# Nanobody substitutions against a Tenacibaculum S1 domain protein

The target is an S1 RNA-binding domain-containing protein from Tenacibaculum.

Target sequence: MTNKRTIANWEKLKLEIQIGDILYGEVFKVEPYGVYVDINKDFYGIVLAPYIGKRNISLDEFPKLGEKLKVMVIHFSEFNGEFTYVSLSMKKDDIH

Starting nanobody, numbered sequentially along the chain: QVQLVESGGGSVQAGGSLRLSCAASGTTSSVKIYGWFRQAPGKEREGVAALLLPIGEPYYADSVKGRFTVSLDNAKNTVYLQMNSLKPEDTALYYCAATDSLTTDFLDVSSYNYWGQGTQVTVSA

Co-folded model of the target and the binder:
């Protein structure tokens, strides 16, 4: 299988989308700290819990597996170069 | 058991910078989140920054976003808080904290199990 999560493809992605862009994606993984979103790119996104609605949001209020989301790109997460994803928000003020 | 020791506090004029360090020891491999908190006189302890280790993501209080940066040196088991563009309102006793549990609120005092003794930061006008 060809690994599409390469440095070259990450740099290409950063040319294709920008901070503030609105994307649509589907939740494929739910964790206490946030939800993972398939955005139809070589890299996935994550909506951290405080970016779902409010800082102290409960797990019961998280989007569910398979739910389709409207999201906004808030930054490109490249921590230590090892864990690479698009950071997303679904807060009402961000996705209007 | 995780032990945390802060250092790097001091006095600085407004607009200046300081870097705080938090040396972690003990069962640090179990830590999921490192946090920085602060407490000004007469106020409650508040969350400043967190580093979410499962995904390497920092999270910041709105009051410090863009000015403060949290980072981790794995080789030294040391967490840093780089504080730039300091304001008198940043004056406080700063605490390093850690938790071995995942949580939905990264800046909640009650989410953290392990605490350092604190290091004083004083910002004069």
């Amino acid at each position: 299988m060809t690994n599409k999560r390469t440095i070259a493809n990450w740099e290409k992605l950063k040319l294709e989308i920008q901070i503030g862009d609105i994307l649509y994606g589907e939740v494929f993984k739910v964790e206490p700290y946030g939800v993972y979103v398939d955005i139809n790119k070589d890299f996935y996104g994550i909506v951290l819990a405080p970016y779902i609605g409010k800082r102290n949001i409960s797990l019961d209020e998280f989007p569910k597996l398979g739910e389709k989301l409207k999201v906004m790109v808030i930054h490109f997460s490249e921590f230590n170069g090892e864990f690479t994803y698009v950071s997303l928000s679904m807060k009402k003020d961000d996705i209007h | 058991q995780v032990q945390l020791v802060e250092s790097g506090g001091g006095s600085v004029q407004a607009g200046g910078s300081l870097r705080l360090s938090c040396a972690a020891s003990g069962t640090t491999s179990s830590v999921k989140i490192y946090g920085w908190f602060r407490q000004a006189p007469g106020k409650e302890r508040e969350g400043v920054a967190a580093l979410l280790l499962p995904i390497g993501e920092p999270y910041y209080a709105d009051s410090v976003k863009g000015r403060f940066t949290v980072s981790l040196d794995n080789a030294k088991n040391t967490v840093y808080l780089q504080m730039n563009s300091l304001k008198p309102e940043d004056t406080a006793l700063y605490y390093c904290a850690a938790t071995d549990s995942l949580t939905t609120d990264f800046l909640d005092v009650s989410s953290y199990n392990y605490w350092g003794q604190g290091t004083q930061v004083t910002v004069s006008a």

All structures and binding effects here are computed, not measured, and may be mistaken.

## CDR2 and the target's tyrosines, with binder position 108

The first trial is P54V in CDR2, and predicted affinity rises. Valine rests against target Y33 just as proline does, while binder D105 loses its contact with target N56. Removing proline may let the loop settle more comfortably, but the contacts show no clear cause. V54 is carried forward.

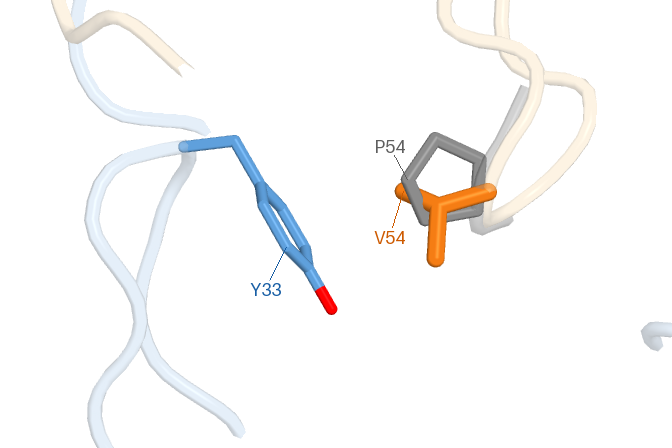
P54V beside target Y33, with the old side chain in gray, the new one in orange and the target in blue. Each close-up shows one of several predicted models, with close polar atoms joined by dashes; the text goes by what most predictions agree on, which may be fewer bonds.

Next, I55H is paired with D108Q in CDR3, and the design comes out far behind in the prediction. Binder I55 lies against target Y33 and I46. Histidine keeps I46, leaves Y33, reaches Y85 and hydrogen bonds to target Y36. Binder position 108 only grazes target R55 either way, and binder L107 loses that arginine. A new hydrogen bond may be poor compensation for hydrophobic packing, though the two substitutions cannot be separated.

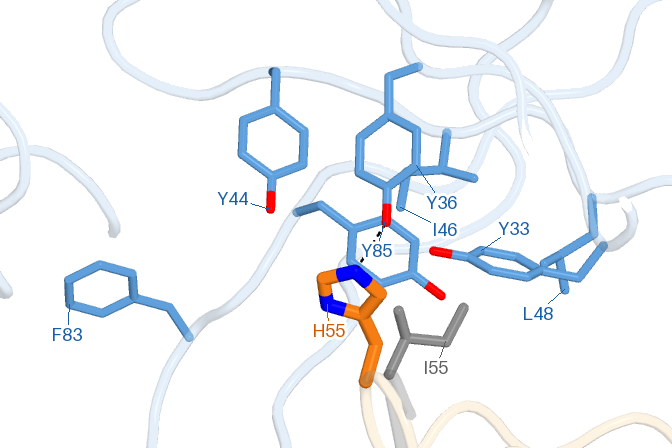
I55H among target Y33, Y36, I46 and Y85.

Combining Y59E with D108P is predicted to be strongly deleterious. The binder's Y59 ring sits against P50 and Y51 in a target helix, whereas glutamate only brushes Y51. Binder P108 has no stable contact, and F106 loses target L48. Binder D105 gains a hydrogen bond to the backbone of target N56, evidently not enough. Either the missing ring or a proline constraining CDR3 could be responsible.

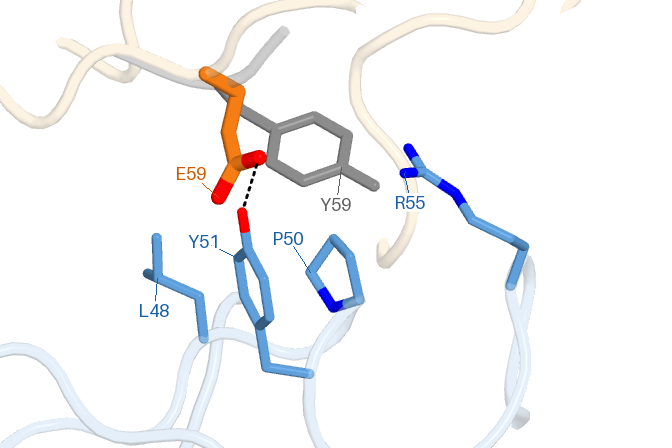
Y59E near target L48, P50, Y51 and R55.

With L52Y, predicted affinity falls sharply. The binder's leucine contacts target Y33, but the variant cannot be placed reliably, so its contacts are unknown. One possibility is that the larger ring does not fit here.

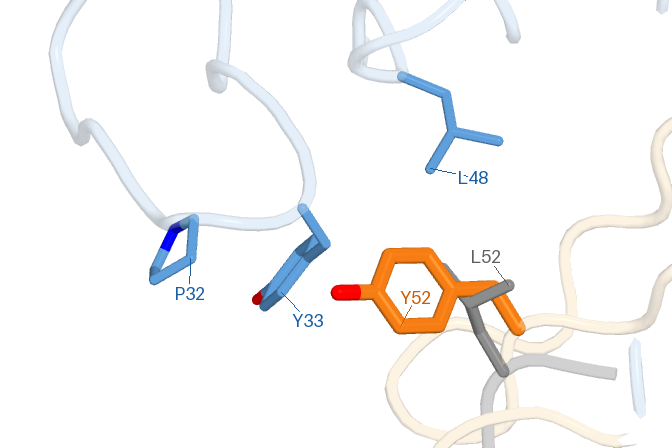
L52Y with target P32, Y33 and L48.

## CDR3 position 104 and the CDR2 contacts

T104L comes out well behind in the prediction. Binder T104 nestles among target P32, L59 and F62 and hydrogen bonds to the backbone of target I57. Leucine keeps that packing and adds target S58, but has no hydroxyl for the bond. Binder D105 and L107 also stop packing against target R55, which suggests that the extra bulk displaces the loop.

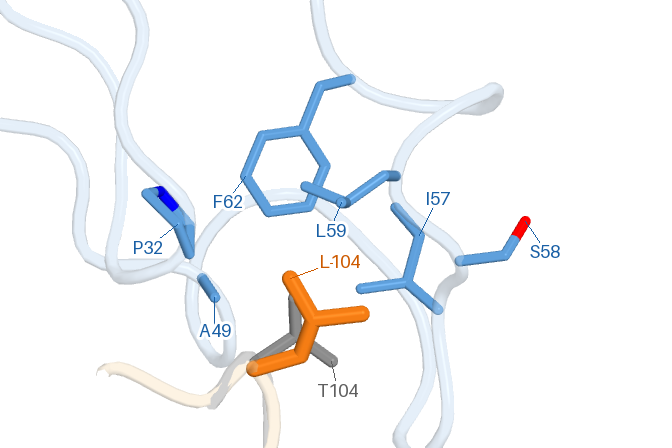
T104L among target P32, I57, S58, L59 and F62.

Back in CDR2, I55Y causes a large fall in predicted affinity. Tyrosine trades the isoleucine's contacts with target Y33 and I46 for target Y85. Hydrogen bonds from binder E57 to target Y85 and from binder T104 to target I57 disappear, while binder L107 swaps packing on target R55 for a backbone hydrogen bond. Both rings tried at position 55 leave target Y33, so a branched aliphatic group seems the better fit.

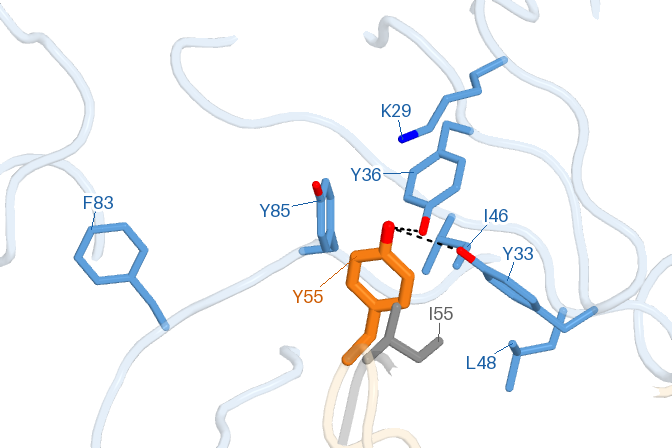
I55Y with target Y33, Y36, I46 and Y85.

E57N together with Y59I is predicted to be highly deleterious. In the best design so far, binder E57 hydrogen bonds to H75, S77 and Y85 on the target's strands, and binder Y59 covers target P50 and Y51. The variant has no trustworthy bound arrangement. A shorter, uncharged asparagine might not sustain the glutamate's network, but this pair cannot establish that.

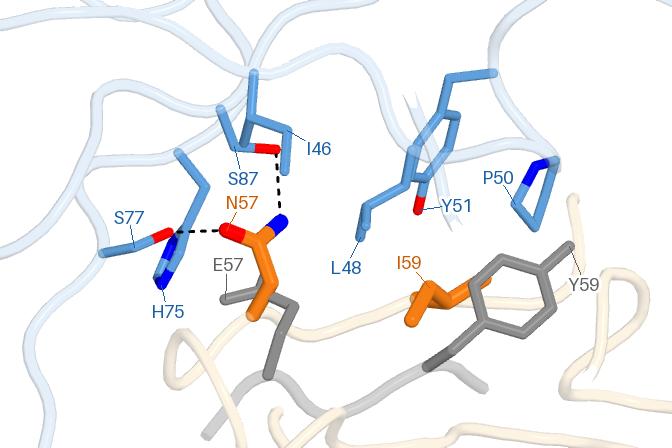
E57N and Y59I facing target P50, Y51, H75 and S77.

T104G leaves predicted affinity about where it was. The threonine's contacts give way to a hydrogen bond between the glycine backbone and that of target P32. Binder D105 and L107 lose target R55, including the D105 salt bridge. The new bond may offset these losses, and removing this side chain appears easier than enlarging it. The best design so far keeps T104.

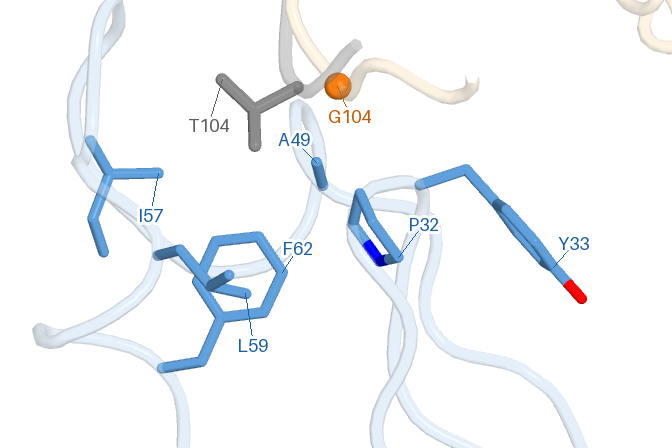
T104G near target P32, I57, L59 and F62.

On its own, Y59I finishes far behind in the prediction. Isoleucine merely skims target L48 and P50, where tyrosine lies firmly against P50 and Y51. Binder F106 also loses target L48, and D105 and L107 lose their packing against target R55. Hydrophobicity alone seems insufficient here. This substitution could also account for the earlier paired result without any effect from E57N.

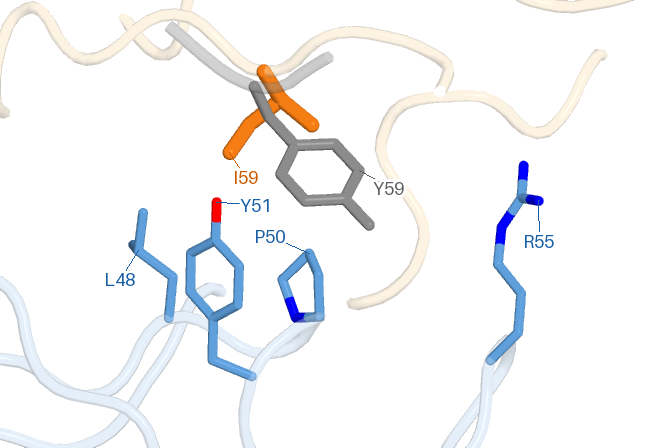
Y59I beside target L48, P50 and Y51.

When E57W and Y59H are made together, predicted affinity falls steeply. No dependable placement emerges to compare with the old contacts. Tryptophan removes the carboxylate that bonds to target H75, S77 and Y85, and histidine offers target P50 and Y51 a smaller, more polar ring. Either change might be costly.

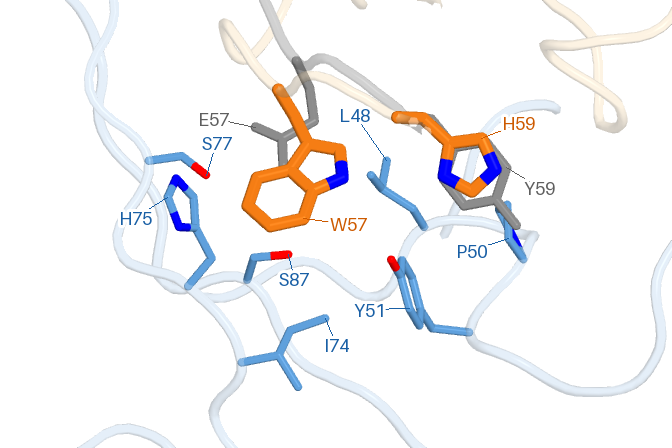
E57W and Y59H with target P50, Y51, H75 and S77.

Y59R is predicted to be strongly deleterious, and the bound geometry is uncertain. Arginine is long, but probably cannot reproduce the tyrosine's ring packing against target P50 and Y51. It may also bring positive charge unfavorably close to target R55.

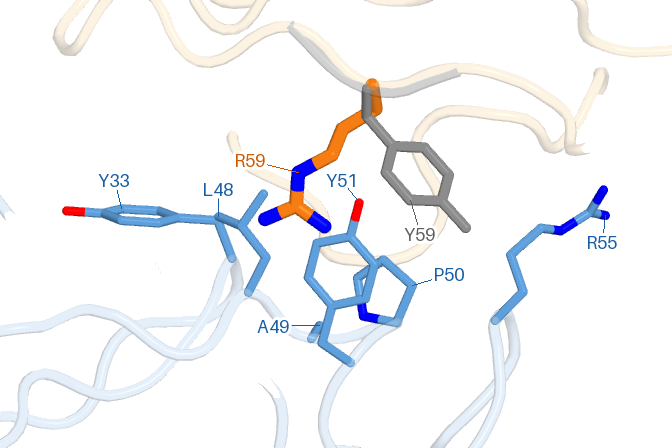
Y59R laid onto the earlier design's pose, near target P50, Y51 and R55.

## CDR3 along the target's P32 and R55 loops

L102N is predicted to be neutral. Binder L102 touches target P32 and Y33, and asparagine keeps only P32. Nearby, binder T104 shifts from target P32 to A49 and I57, binder D105 gains target N56, and binder L107 loses target R55. The loop seems able to absorb the change, but the substitution is not kept.

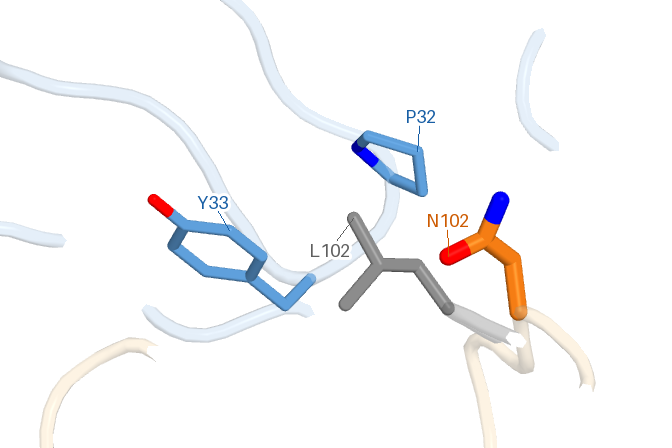
L102N beside target P32 and Y33.

D105N comes out roughly level in the prediction. The binder's aspartate forms a salt bridge with target R55, while the uncharged asparagine only grazes target I57. Binder T104 loses its hydrogen bond as well. The salt bridge apparently contributes little on balance, perhaps because pairing charges costs them favorable interactions with water. D105 stays.

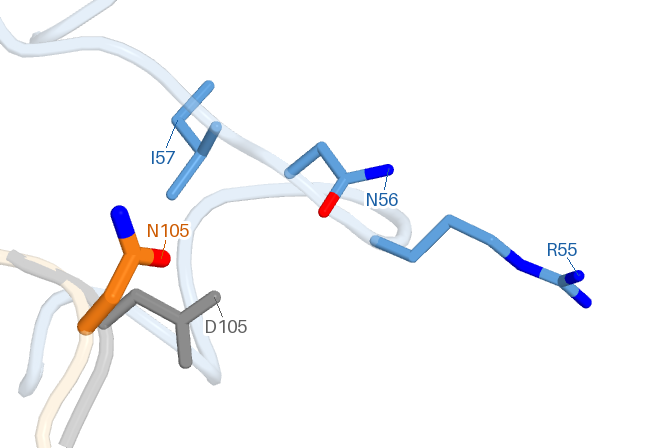
D105N near target R55, N56 and I57.

T104S is predicted to be beneficial. In place of threonine's firm packing and its hydrogen bond to target I57, serine lightly touches a broad patch that includes target P32, A49, I57, L59 and F62. Binder Y59 gains contact with target R55. The looser local contacts do not explain the gain, though dropping a methyl group may relieve crowding. S104 joins V54 in the best design so far.

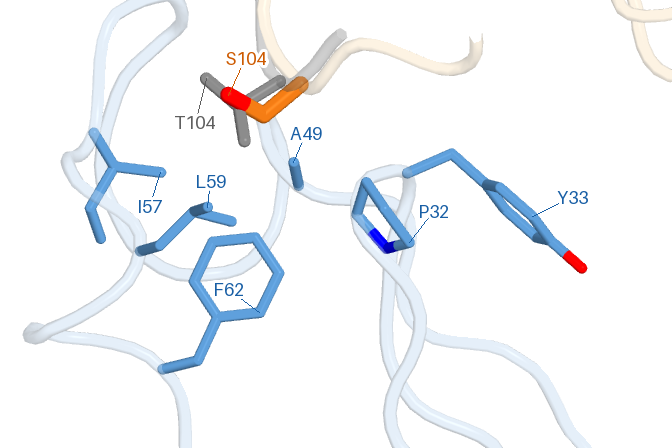
T104S among target P32, A49, I57, L59 and F62.

With D108N, predicted affinity falls. Binder D108 only brushes target R55, and asparagine makes no lasting contact. That arginine also loses its packing with binder Y59 and D105, and its salt bridge to the latter. The negative charge at 108 may help hold it near the binder even without close contact.

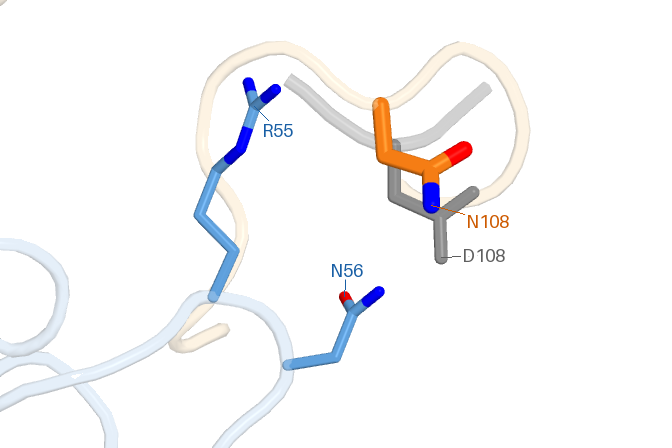
D108N near target R55 and N56.

L102F makes no appreciable difference to predicted affinity. Phenylalanine meets target P32 and Y33 as leucine does, with no changes elsewhere. Since asparagine is tolerated too, this position seems undemanding about size and polarity. L102 is retained.

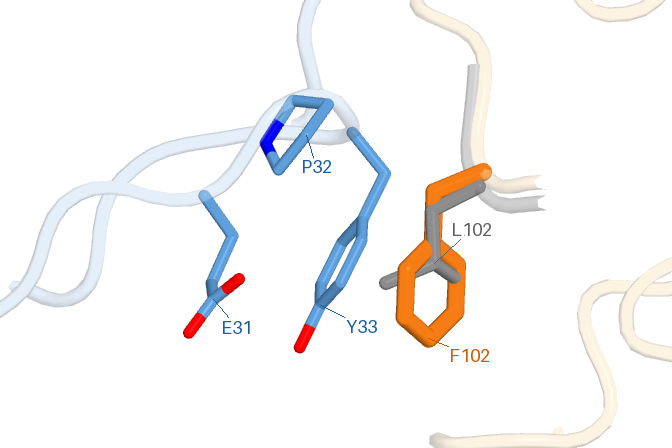
L102F beside target E31, P32 and Y33.

The pair S104F and L107Y lands far behind in the prediction. Phenylalanine presses against target P32, A49, L59 and F62, which serine only skims, while tyrosine gives up the leucine's contact with target R55. CDR2 rearranges too: binder I55 and Y59 pick up target L48 but lose I46 and R55 respectively, and binder E57 no longer packs against target Y85. Crowding at 104 would agree with T104L, although L107Y may share the blame.

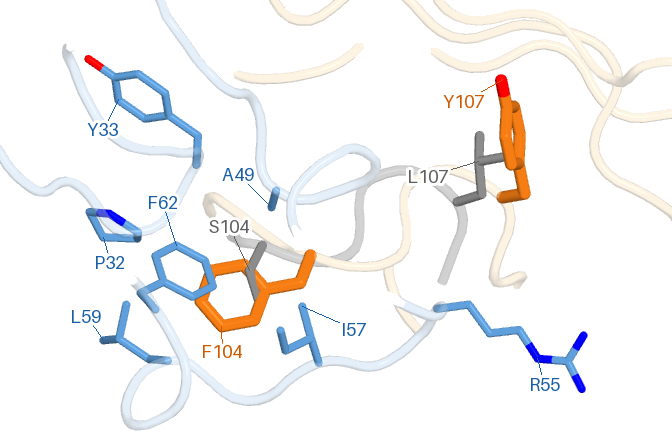
S104F and L107Y with target P32, A49, R55, L59 and F62.

L107M is predicted to be deleterious. Unlike leucine, methionine finds no stable hold on target R55. That arginine also leaves binder Y59 and D105 and forms a salt bridge with binder D108 instead. Binder S104 gains hydrogen bonds to the backbones of target P32 and I57, so added polar contacts do not guarantee improvement. The wider rearrangement may be what matters, since some neutral trials also lose the L107 contact.

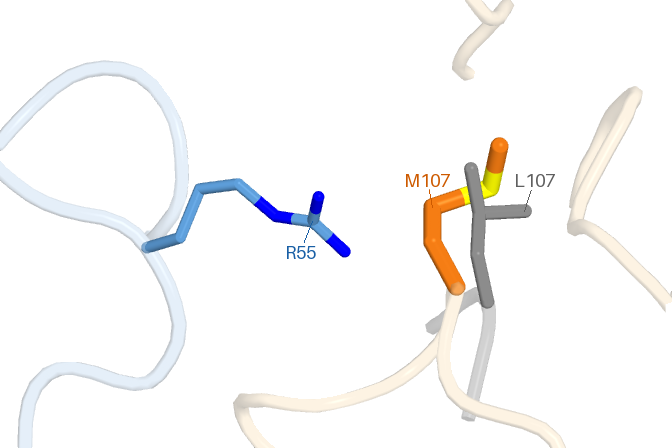
L107M beside target R55.

## The target Y33 contact and binder position 101

V54M with S101K comes out ahead in the prediction, and both are kept. Methionine lies against target Y33 as valine does, neither serine nor lysine at 101 holds a steady target contact, and binder Y59 loses target R55. A flexible, sulfur-containing side chain may suit the aromatic ring, or lysine may act indirectly through charge or loop shape. Neither substitution can be credited alone.

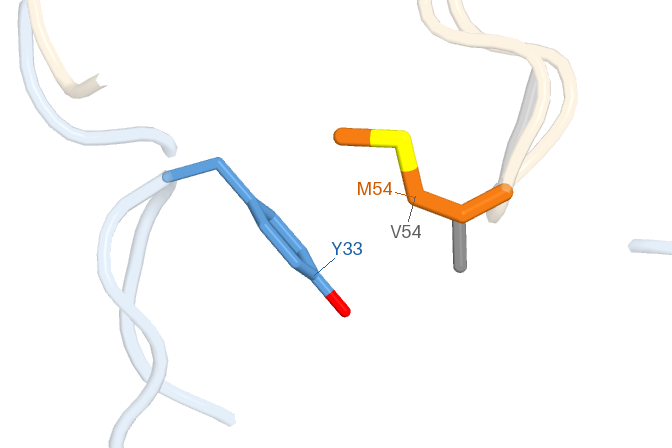
V54M beside target Y33.

## The interface as a whole

The best design overall carries P54M, S101K and T104S relative to the start. It comes out far ahead of the starting nanobody in the prediction, and its interface is modelled with confidence.

Final sequence: QVQLVESGGGSVQAGGSLRLSCAASGTTSSVKIYGWFRQAPGKEREGVAALLLMIGEPYYADSVKGRFTVSLDNAKNTVYLQMNSLKPEDTALYYCAATDKLTSDFLDVSSYNYWGQGTQVTVSA

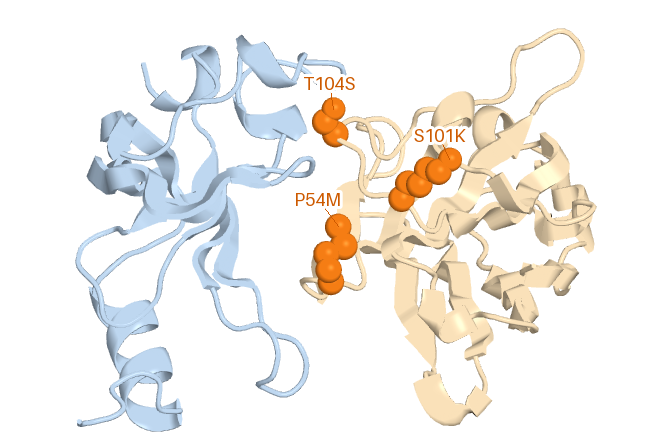
The whole final complex, with the target in pale blue, the binder in pale orange and side chains that differ from the start as orange spheres.

In CDR2, the predictions favor nonaromatic hydrophobic side chains around target Y33: methionine or valine over proline at 54, and isoleucine at 55, which also reaches target I46 and Y85. Leucine is preferred to tyrosine at 52, although it is not among the final contacts. Binder Y59, against target P50 and Y51, is the best-supported requirement, since every design replacing it falls far behind. Binder E57 is worth keeping for its hydrogen bonds to target H75, S77 and Y85, though it is never changed alone.

In CDR3, the predictions favor a small residue at 104, with serine the best of those tried. Binder F106 lies against target Y33, L48 and P50, but its importance is untested. Near target R55, leucine at 107 and an acidic residue at 108 are preferred, while binder positions 102 and 105 tolerate the substitutions tried.

The predictions argue against rings at binder positions 52 and 55, bulk at 104 and removal of the tyrosine at 59, even where such a change brings new contacts elsewhere.